# A nanobody against a DUF3077 protein, change by change

The target was a DUF3077 domain-containing protein from an unclassified Candidatus Accumulibacter, possibly just one domain of it. The binder was a nanobody (VHH) of 115 residues. All structures and binding outcomes here were predictions, with no experimental measurements behind them.

Target sequence: MTTTATSFNYPSAAAPVYSIAEGASLGDLSDMLSARLAHLDAILAMTHGEAGEAFRTFRSDTQDTYLWGCRQLATECRELFEQVAARASHGTK

Starting nanobody: QVQLVESGGGLVQAGGSLRLSCAASGFTFSIYNGAWYRQAPGKEREWVAAIFEIIGATKYADSVKGRFTISRDNAKNTVYLQMNSLKPEDTAVYYCYVASLGSYWGQGTQVTVSA

Folding the sequences together gives this model.
């Protein structure tokens, strides 16, 4: 079996807290990936450039926690993409 | 198409108040952050206030702290800037900035504060 069940962990977790449902359709996975990318784009837009001037005035721990959340969302996008790709190549009929 | 409609600018005497509004439409998702910038003649555009909805935080430039308040009405997709105790140096074109799927700038609204 080349397809592994995808799990999403908080960085310190020894075991997964939640995972992508085994029965999720390719369409559902693709829709979720699209939504997560849109969310990530929106929250990152005010962290850099001219639009990021306000963000840079937060304490460093607030900036770090905010960006850590962004990184987790990006990881989720990558896992969703891997599932979409796996189902597309595996589910040929 | 995303559109931003700014309103509430105008002429006001020093010490007065104005409330700017920036209504956003055409977003596929309703989650976004917002900010206000201003540009006085012959000067570069500067940040004034920002709201980070995801973490429930607001931030202000030092020159406006305690006088200006940024807020958002989630049901109306509108960002506000309440400006109190206005000074002549607050005279500028005020621009709304909204981050959602993409980054969008308003066309600007003039605020003029007379002595």

Numbering runs sequentially along each chain, not by an antibody scheme.

The starting design sat on a mostly helical surface. In its CDR2 loop, Phe52 lay against target Met46, Ala54, Phe55, Phe58 and Tyr66, with binder Ile54, Ile55, Ala57 and Lys59 making contacts alongside. From CDR1, Asn33 hydrogen-bonded to target Tyr66, and Phe29 touched target Ala35 and Ala38. CDR3 placed Tyr97 on target Met46, and its residues 101 and 102 beside target Ala38 and Asp41. The framework also took part: Tyr37, Arg45 and Trp105 gathered around target Glu50, while Trp47 rested on target Glu53, Ala54 and Thr57.

## 1. Positions 32 and 101

With tyrosine 32 changed to proline and leucine 101 to phenylalanine, predicted binding rose. Binder Tyr32 had made no steady contact, whereas proline settled against target His39, Ala42 and Ile43. Leu101 had touched only target Ala38; the broader phenylalanine also reached Leu37 and Asp41. A backbone hydrogen bond to Asp41 now came from binder residue 101 instead of Gly102.

Both changes added packing, so this variant could not apportion the credit. It became the running best.

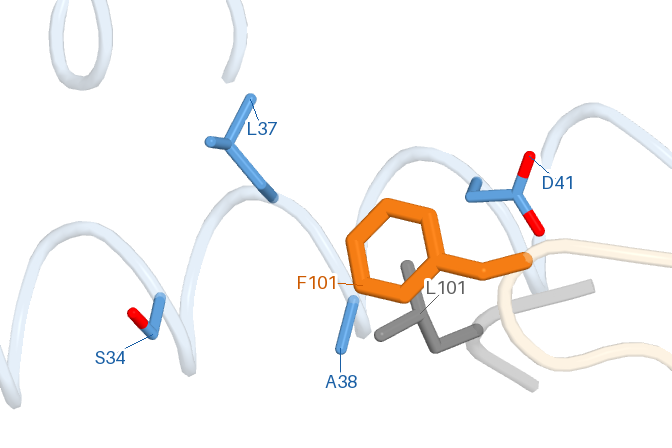
Leucine 101 to phenylalanine, with the old binder laid onto the new pose, showing the old side chain in gray, the new in orange, and target Ser34, Leu37, Ala38 and Asp41 in blue. Throughout, dashed lines are the polar contacts of just the one model drawn; the text goes by what most predictions agree on, which may be fewer bonds.

## 2. Position 33

Changing asparagine 33 to methionine was a large predicted regression from the running best. Binder Asn33 had touched target Met46 and hydrogen-bonded to Tyr66. Methionine is longer and lacks the amide that made this bond, which may explain the loss. The variant could not be placed with confidence, so its own contacts were unknown.

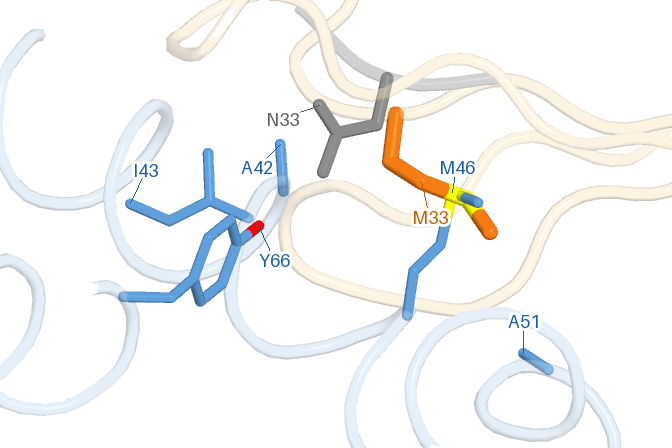
Asparagine 33 to methionine, laid onto the earlier design's pose, near target Ala42, Ile43, Met46, Ala51 and Tyr66.

## 3. Positions 33 and 34

The variant combining asparagine 33 to lysine with glycine 34 to threonine was predicted to bind far worse. Again, no reliable pose emerged. Lysine would bring a long, charged side chain into Asn33's place by target Met46 and Tyr66, and threonine would add bulk where binder Gly34 had only grazed Met46. Either could have been responsible.

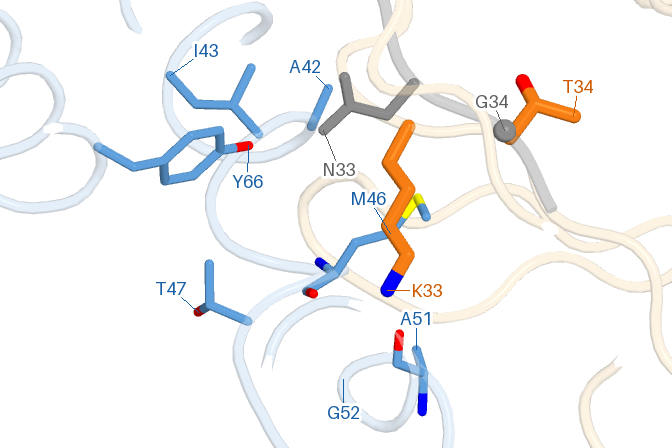
Asparagine 33 to lysine and glycine 34 to threonine, laid onto the earlier design's pose, near target Ala42, Ile43, Met46, Thr47, Ala51, Gly52 and Tyr66.

## 4. Position 57

Within the binder, changing alanine 57 to tryptophan sharply decreased predicted affinity. Alanine had rested on target Phe58, and tryptophan extended this contact to Thr62 and Tyr66. The added contacts did not explain the drop. Perhaps the large ring fitted awkwardly beside binder Ile55, which already occupied Phe58 and Tyr66.

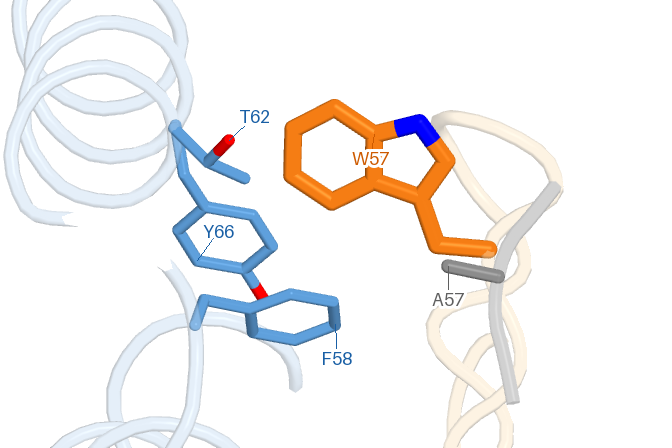
Alanine 57 to tryptophan, with target Phe58, Thr62 and Tyr66.

## 5. Position 32

With proline 32 returned to tyrosine, predicted binding fell. Tyrosine reached target His39 and Ala42 but missed Ile43, and binder Phe29 lost target Ser34. Small gains in CDR3 did not compensate.

Because Phe101 remained, this variant isolated proline's benefit. Its compact ring probably suited the helix surface, and its restricted backbone may have steadied CDR1.

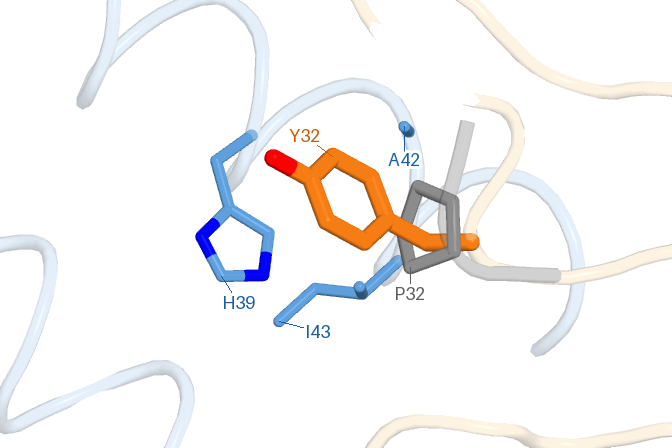
Proline 32 to tyrosine, with target His39, Ala42 and Ile43.

## 6. Position 101

Changing phenylalanine 101 to proline left predicted binding about level with the running best. Proline kept target Ala38 but gave up Leu37 and Asp41, including the backbone hydrogen bond. Binder Ala99 gained contact with target Met46. Either the lost contacts mattered little or something offset them, such as a stiffer loop. Phe101 was retained.

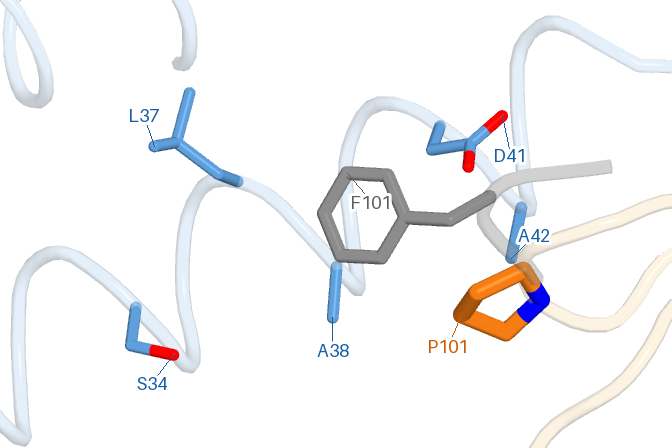
Phenylalanine 101 to proline, with target Ser34, Leu37, Ala38, Asp41 and Ala42.

## 7. Position 97

The tyrosine 97 to arginine variant was expected to bind much more weakly. Binder Tyr97 had lain against target Met46 and Ala51, both nonpolar, and the variant had no trustworthy pose. Replacing an aromatic face with a charge that is costly to bury probably suited this patch poorly.

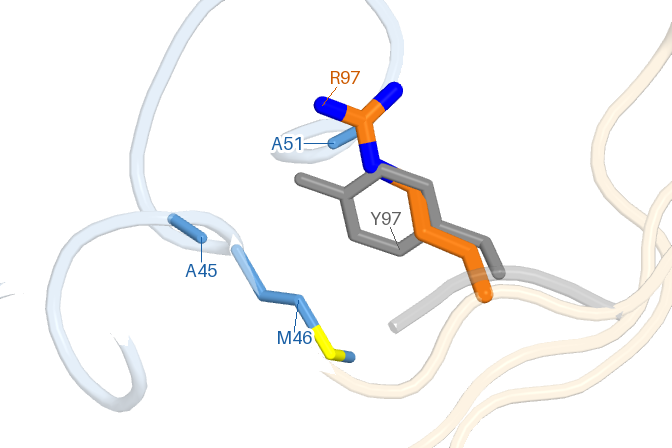
Tyrosine 97 to arginine, with target Ala45, Met46 and Ala51.

## 8. Position 100

Changing serine 100 to phenylalanine decreased the binder's predicted affinity. Serine had only brushed target Asp41. Phenylalanine reached Ala38 instead, while binder Phe29 lost target Ser34. Binder Phe29 and Phe101 already touched Ala38, so another rigid ring may have crowded them.

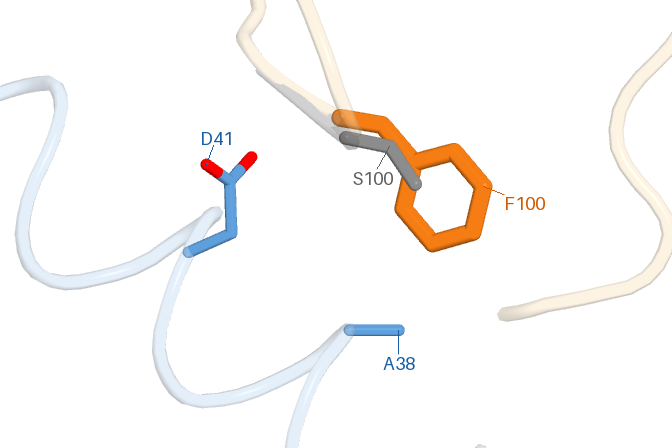
Serine 100 to phenylalanine, with target Ala38 and Asp41.

## 9. Position 99

With alanine 99 changed to glycine, predicted binding rose. Both residues made only glancing contact with target Ala42 and Ala45. Binder Ile54 gained packing on target Ile43, but binder Phe29 and Pro32 lost some of theirs, so the contacts gave no clear explanation. Removing the methyl group may have eased a tight fit or let CDR3 bend more comfortably. Gly99 joined Pro32 and Phe101 in the running best.

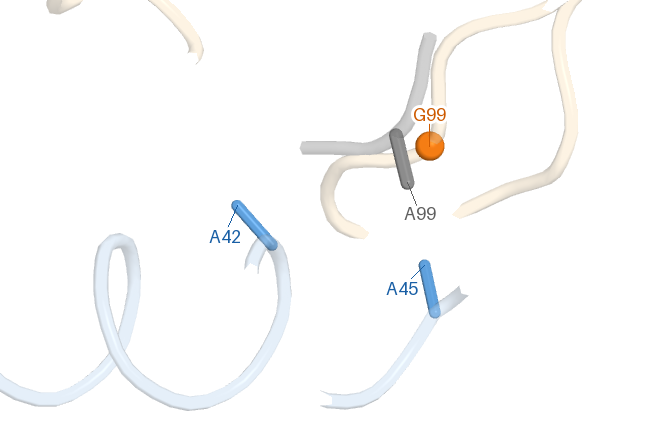
Alanine 99 to glycine, with target Ala42 and Ala45.

## 10. Positions 54 and 99

Isoleucine 54 to leucine, together with glycine 99 to valine, was a steep predicted step down from the running best. Residue 54 kept target Tyr66 but traded Ile43 for Gly69. Valine pressed against target Asp41, Ala42 and Ala45, and although CDR1 gained contacts, binder Trp105 lost target Glu50. A branched side chain at 99 may have shifted the nanobody, but the two changes could not be judged separately.

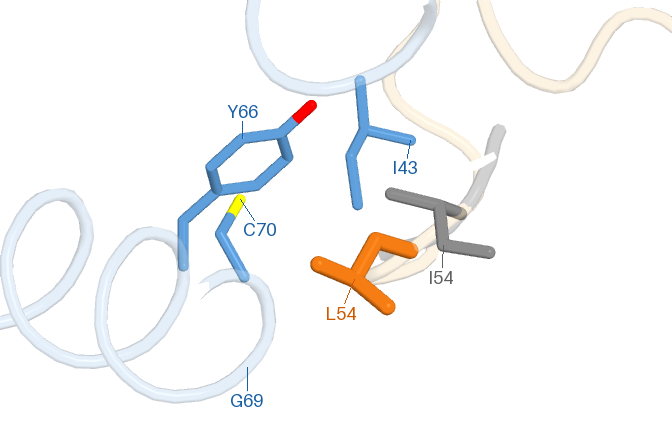
Isoleucine 54 to leucine, with target Ile43, Tyr66, Gly69 and Cys70.

## 11. Position 55

The isoleucine 55 to aspartate variant was predicted to bind far worse. Binder Ile55 had covered target Phe58 and Tyr66; with aspartate, the pose became too uncertain to interpret. A carboxylate prefers water to the faces of aromatic rings, so the loss of hydrophobic packing was a likely cause.

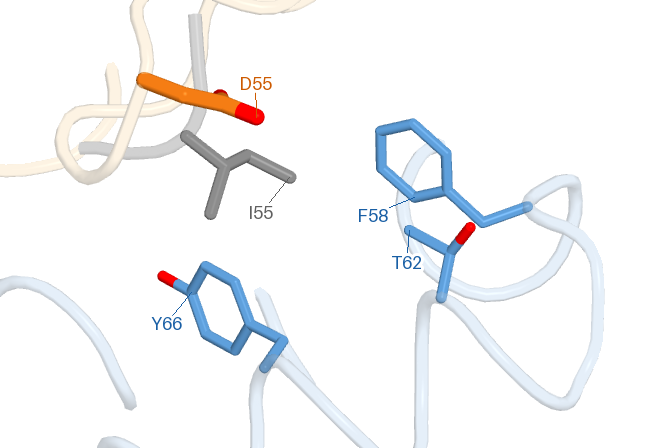
Isoleucine 55 to aspartate, laid onto the earlier design's pose, near target Phe58, Thr62 and Tyr66.

## 12. Positions 99 and 100

Changing both glycine 99 and serine 100 to tyrosine greatly decreased predicted affinity. Binder Tyr99 lay on target Asp41, Ala42 and Ala45, while Tyr100 found no lasting partner. Neighbouring Phe101 lost target Leu37 and Asp41, including its hydrogen bond. The added bulk seemed to displace CDR3, though neither tyrosine could be blamed alone.

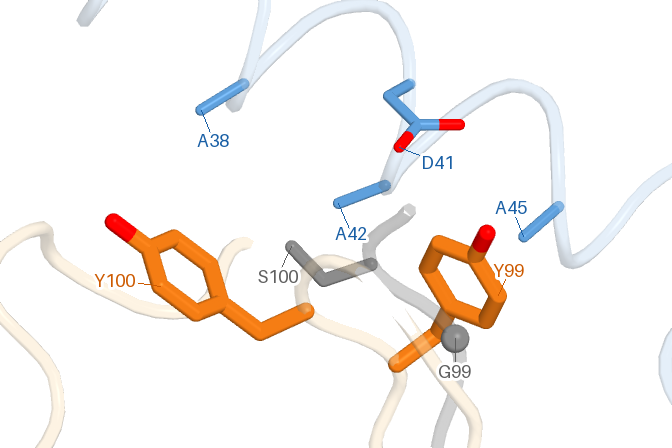
Glycine 99 to tyrosine and serine 100 to tyrosine, with target Ala38, Asp41, Ala42 and Ala45.

## 13. Position 34

With glycine 34 changed to alanine, predicted binding stayed about level. Like glycine, alanine scarcely reached target Met46, and the only new contact was between binder Phe29 and target Ala35. There appeared to be room for a methyl group but little to gain from it. The running best kept Gly34.

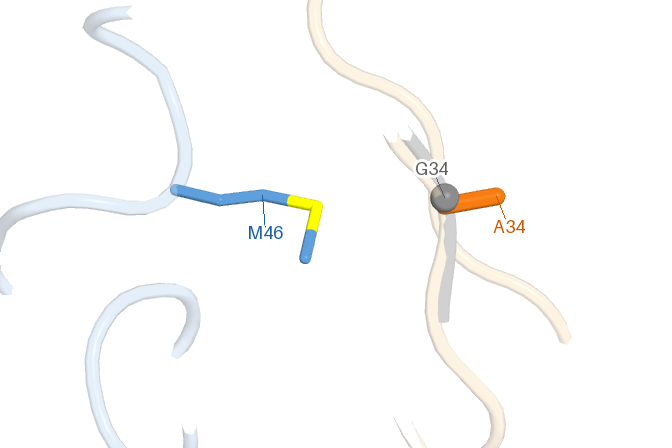
Glycine 34 to alanine, with target Met46.

## 14. Position 100

Changing serine 100 to methionine was a predicted improvement on the running best. Where serine had skimmed target Asp41, methionine lay across Ala38 and Ala42. Binder Phe29 also regained target Ser34 and Ala35, and binder Pro32 regained Ala42.

Alanines leave shallow nonpolar space on a helix, which a flexible methionine can probably follow better than a rigid ring. The comparison was imperfect, since phenylalanine had been tried beside Ala99 rather than Gly99. Met100 was carried forward.

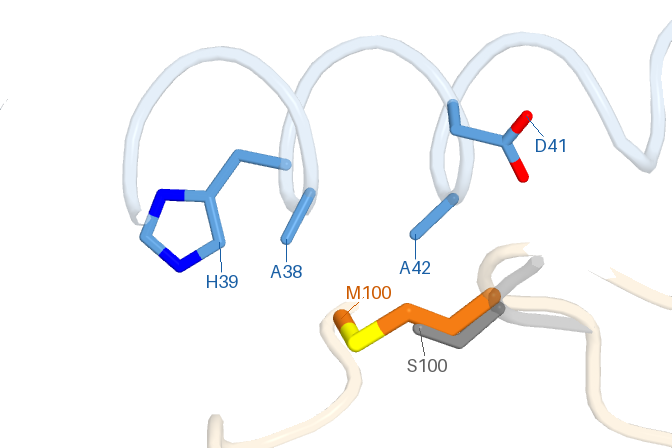
Serine 100 to methionine, with target Ala38, His39, Asp41 and Ala42.

## 15. Position 99

The glycine 99 to threonine variant was expected to bind much worse. Threonine sat against target Ala42 and Ala45, which glycine had hardly touched, and the other contacts held. This single change supported the inference drawn from alanine, valine and tyrosine: CDR3 probably passed too close to the helix here to accommodate a side chain comfortably.

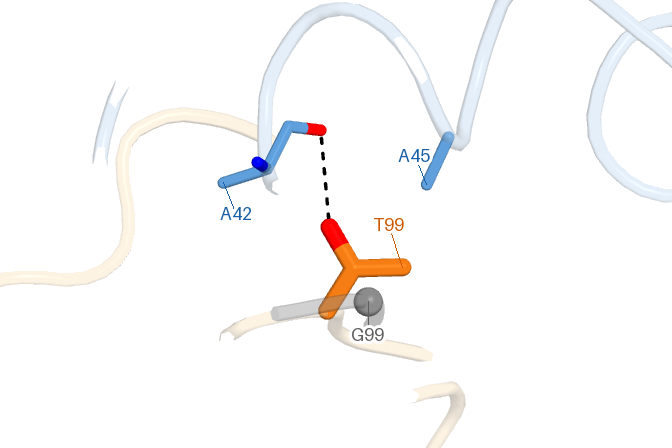
Glycine 99 to threonine, with target Ala42 and Ala45.

## 16. Position 35

Within the binder, changing alanine 35 to threonine decreased predicted affinity. Neither residue did more than graze target Met46, so the effect was probably indirect. Binder Asn33 exchanged its hydrogen bond to target Tyr66 for one to the backbone of Ala42. Binder Pro32 also lost target Ile43, and binder Trp47 lost Thr57. The larger side chain may have nudged its neighbours out of position.

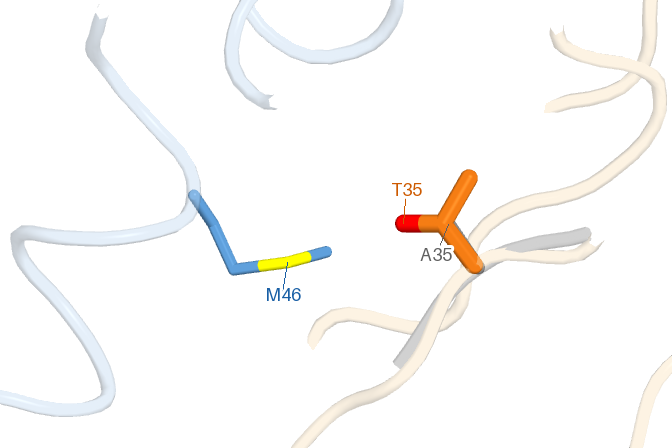
Alanine 35 to threonine, with target Met46.

## The resulting design

Variant 14 was the best overall, carrying tyrosine 32 to proline, alanine 99 to glycine, serine 100 to methionine and leucine 101 to phenylalanine. It was predicted to bind far better than the starting design, with moderate confidence in the modelled interface.

Final nanobody: QVQLVESGGGLVQAGGSLRLSCAASGFTFSIPNGAWYRQAPGKEREWVAAIFEIIGATKYADSVKGRFTISRDNAKNTVYLQMNSLKPEDTAVYYCYVGMFGSYWGQGTQVTVSA

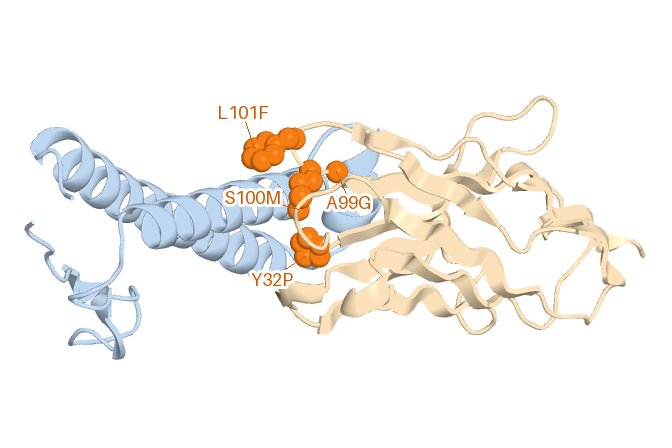
The whole final complex, with the target in pale blue, the binder in pale orange and the side chains that differ from the start as orange spheres.

## What this target wants from a binder

The predictions favored hydrophobic cover over target Met46, Phe58 and Tyr66, supplied by binder Phe52, Ile55 and Tyr97, with the short amide of Asn33 hydrogen-bonded to Tyr66. Binder Phe52 was never varied, nor were the framework residues, including Arg45 with its salt bridge to target Glu50, so their importance was inferred from contacts alone.

Along the target helix from Ser34 to Ala45, the predictions favored a close fit: proline at binder position 32, glycine at 99 and a flexible, nonpolar methionine at 100. Position 101 accepted phenylalanine or proline, and position 34 accepted glycine or alanine.

They disfavored aspartate at 55, arginine at 97, longer side chains at 33, aromatic rings at 100, and the added bulk tried at 35, 57 and 99. On this surface, a side chain that touched more of the target often lowered predicted binding, apparently because fit mattered more than reach.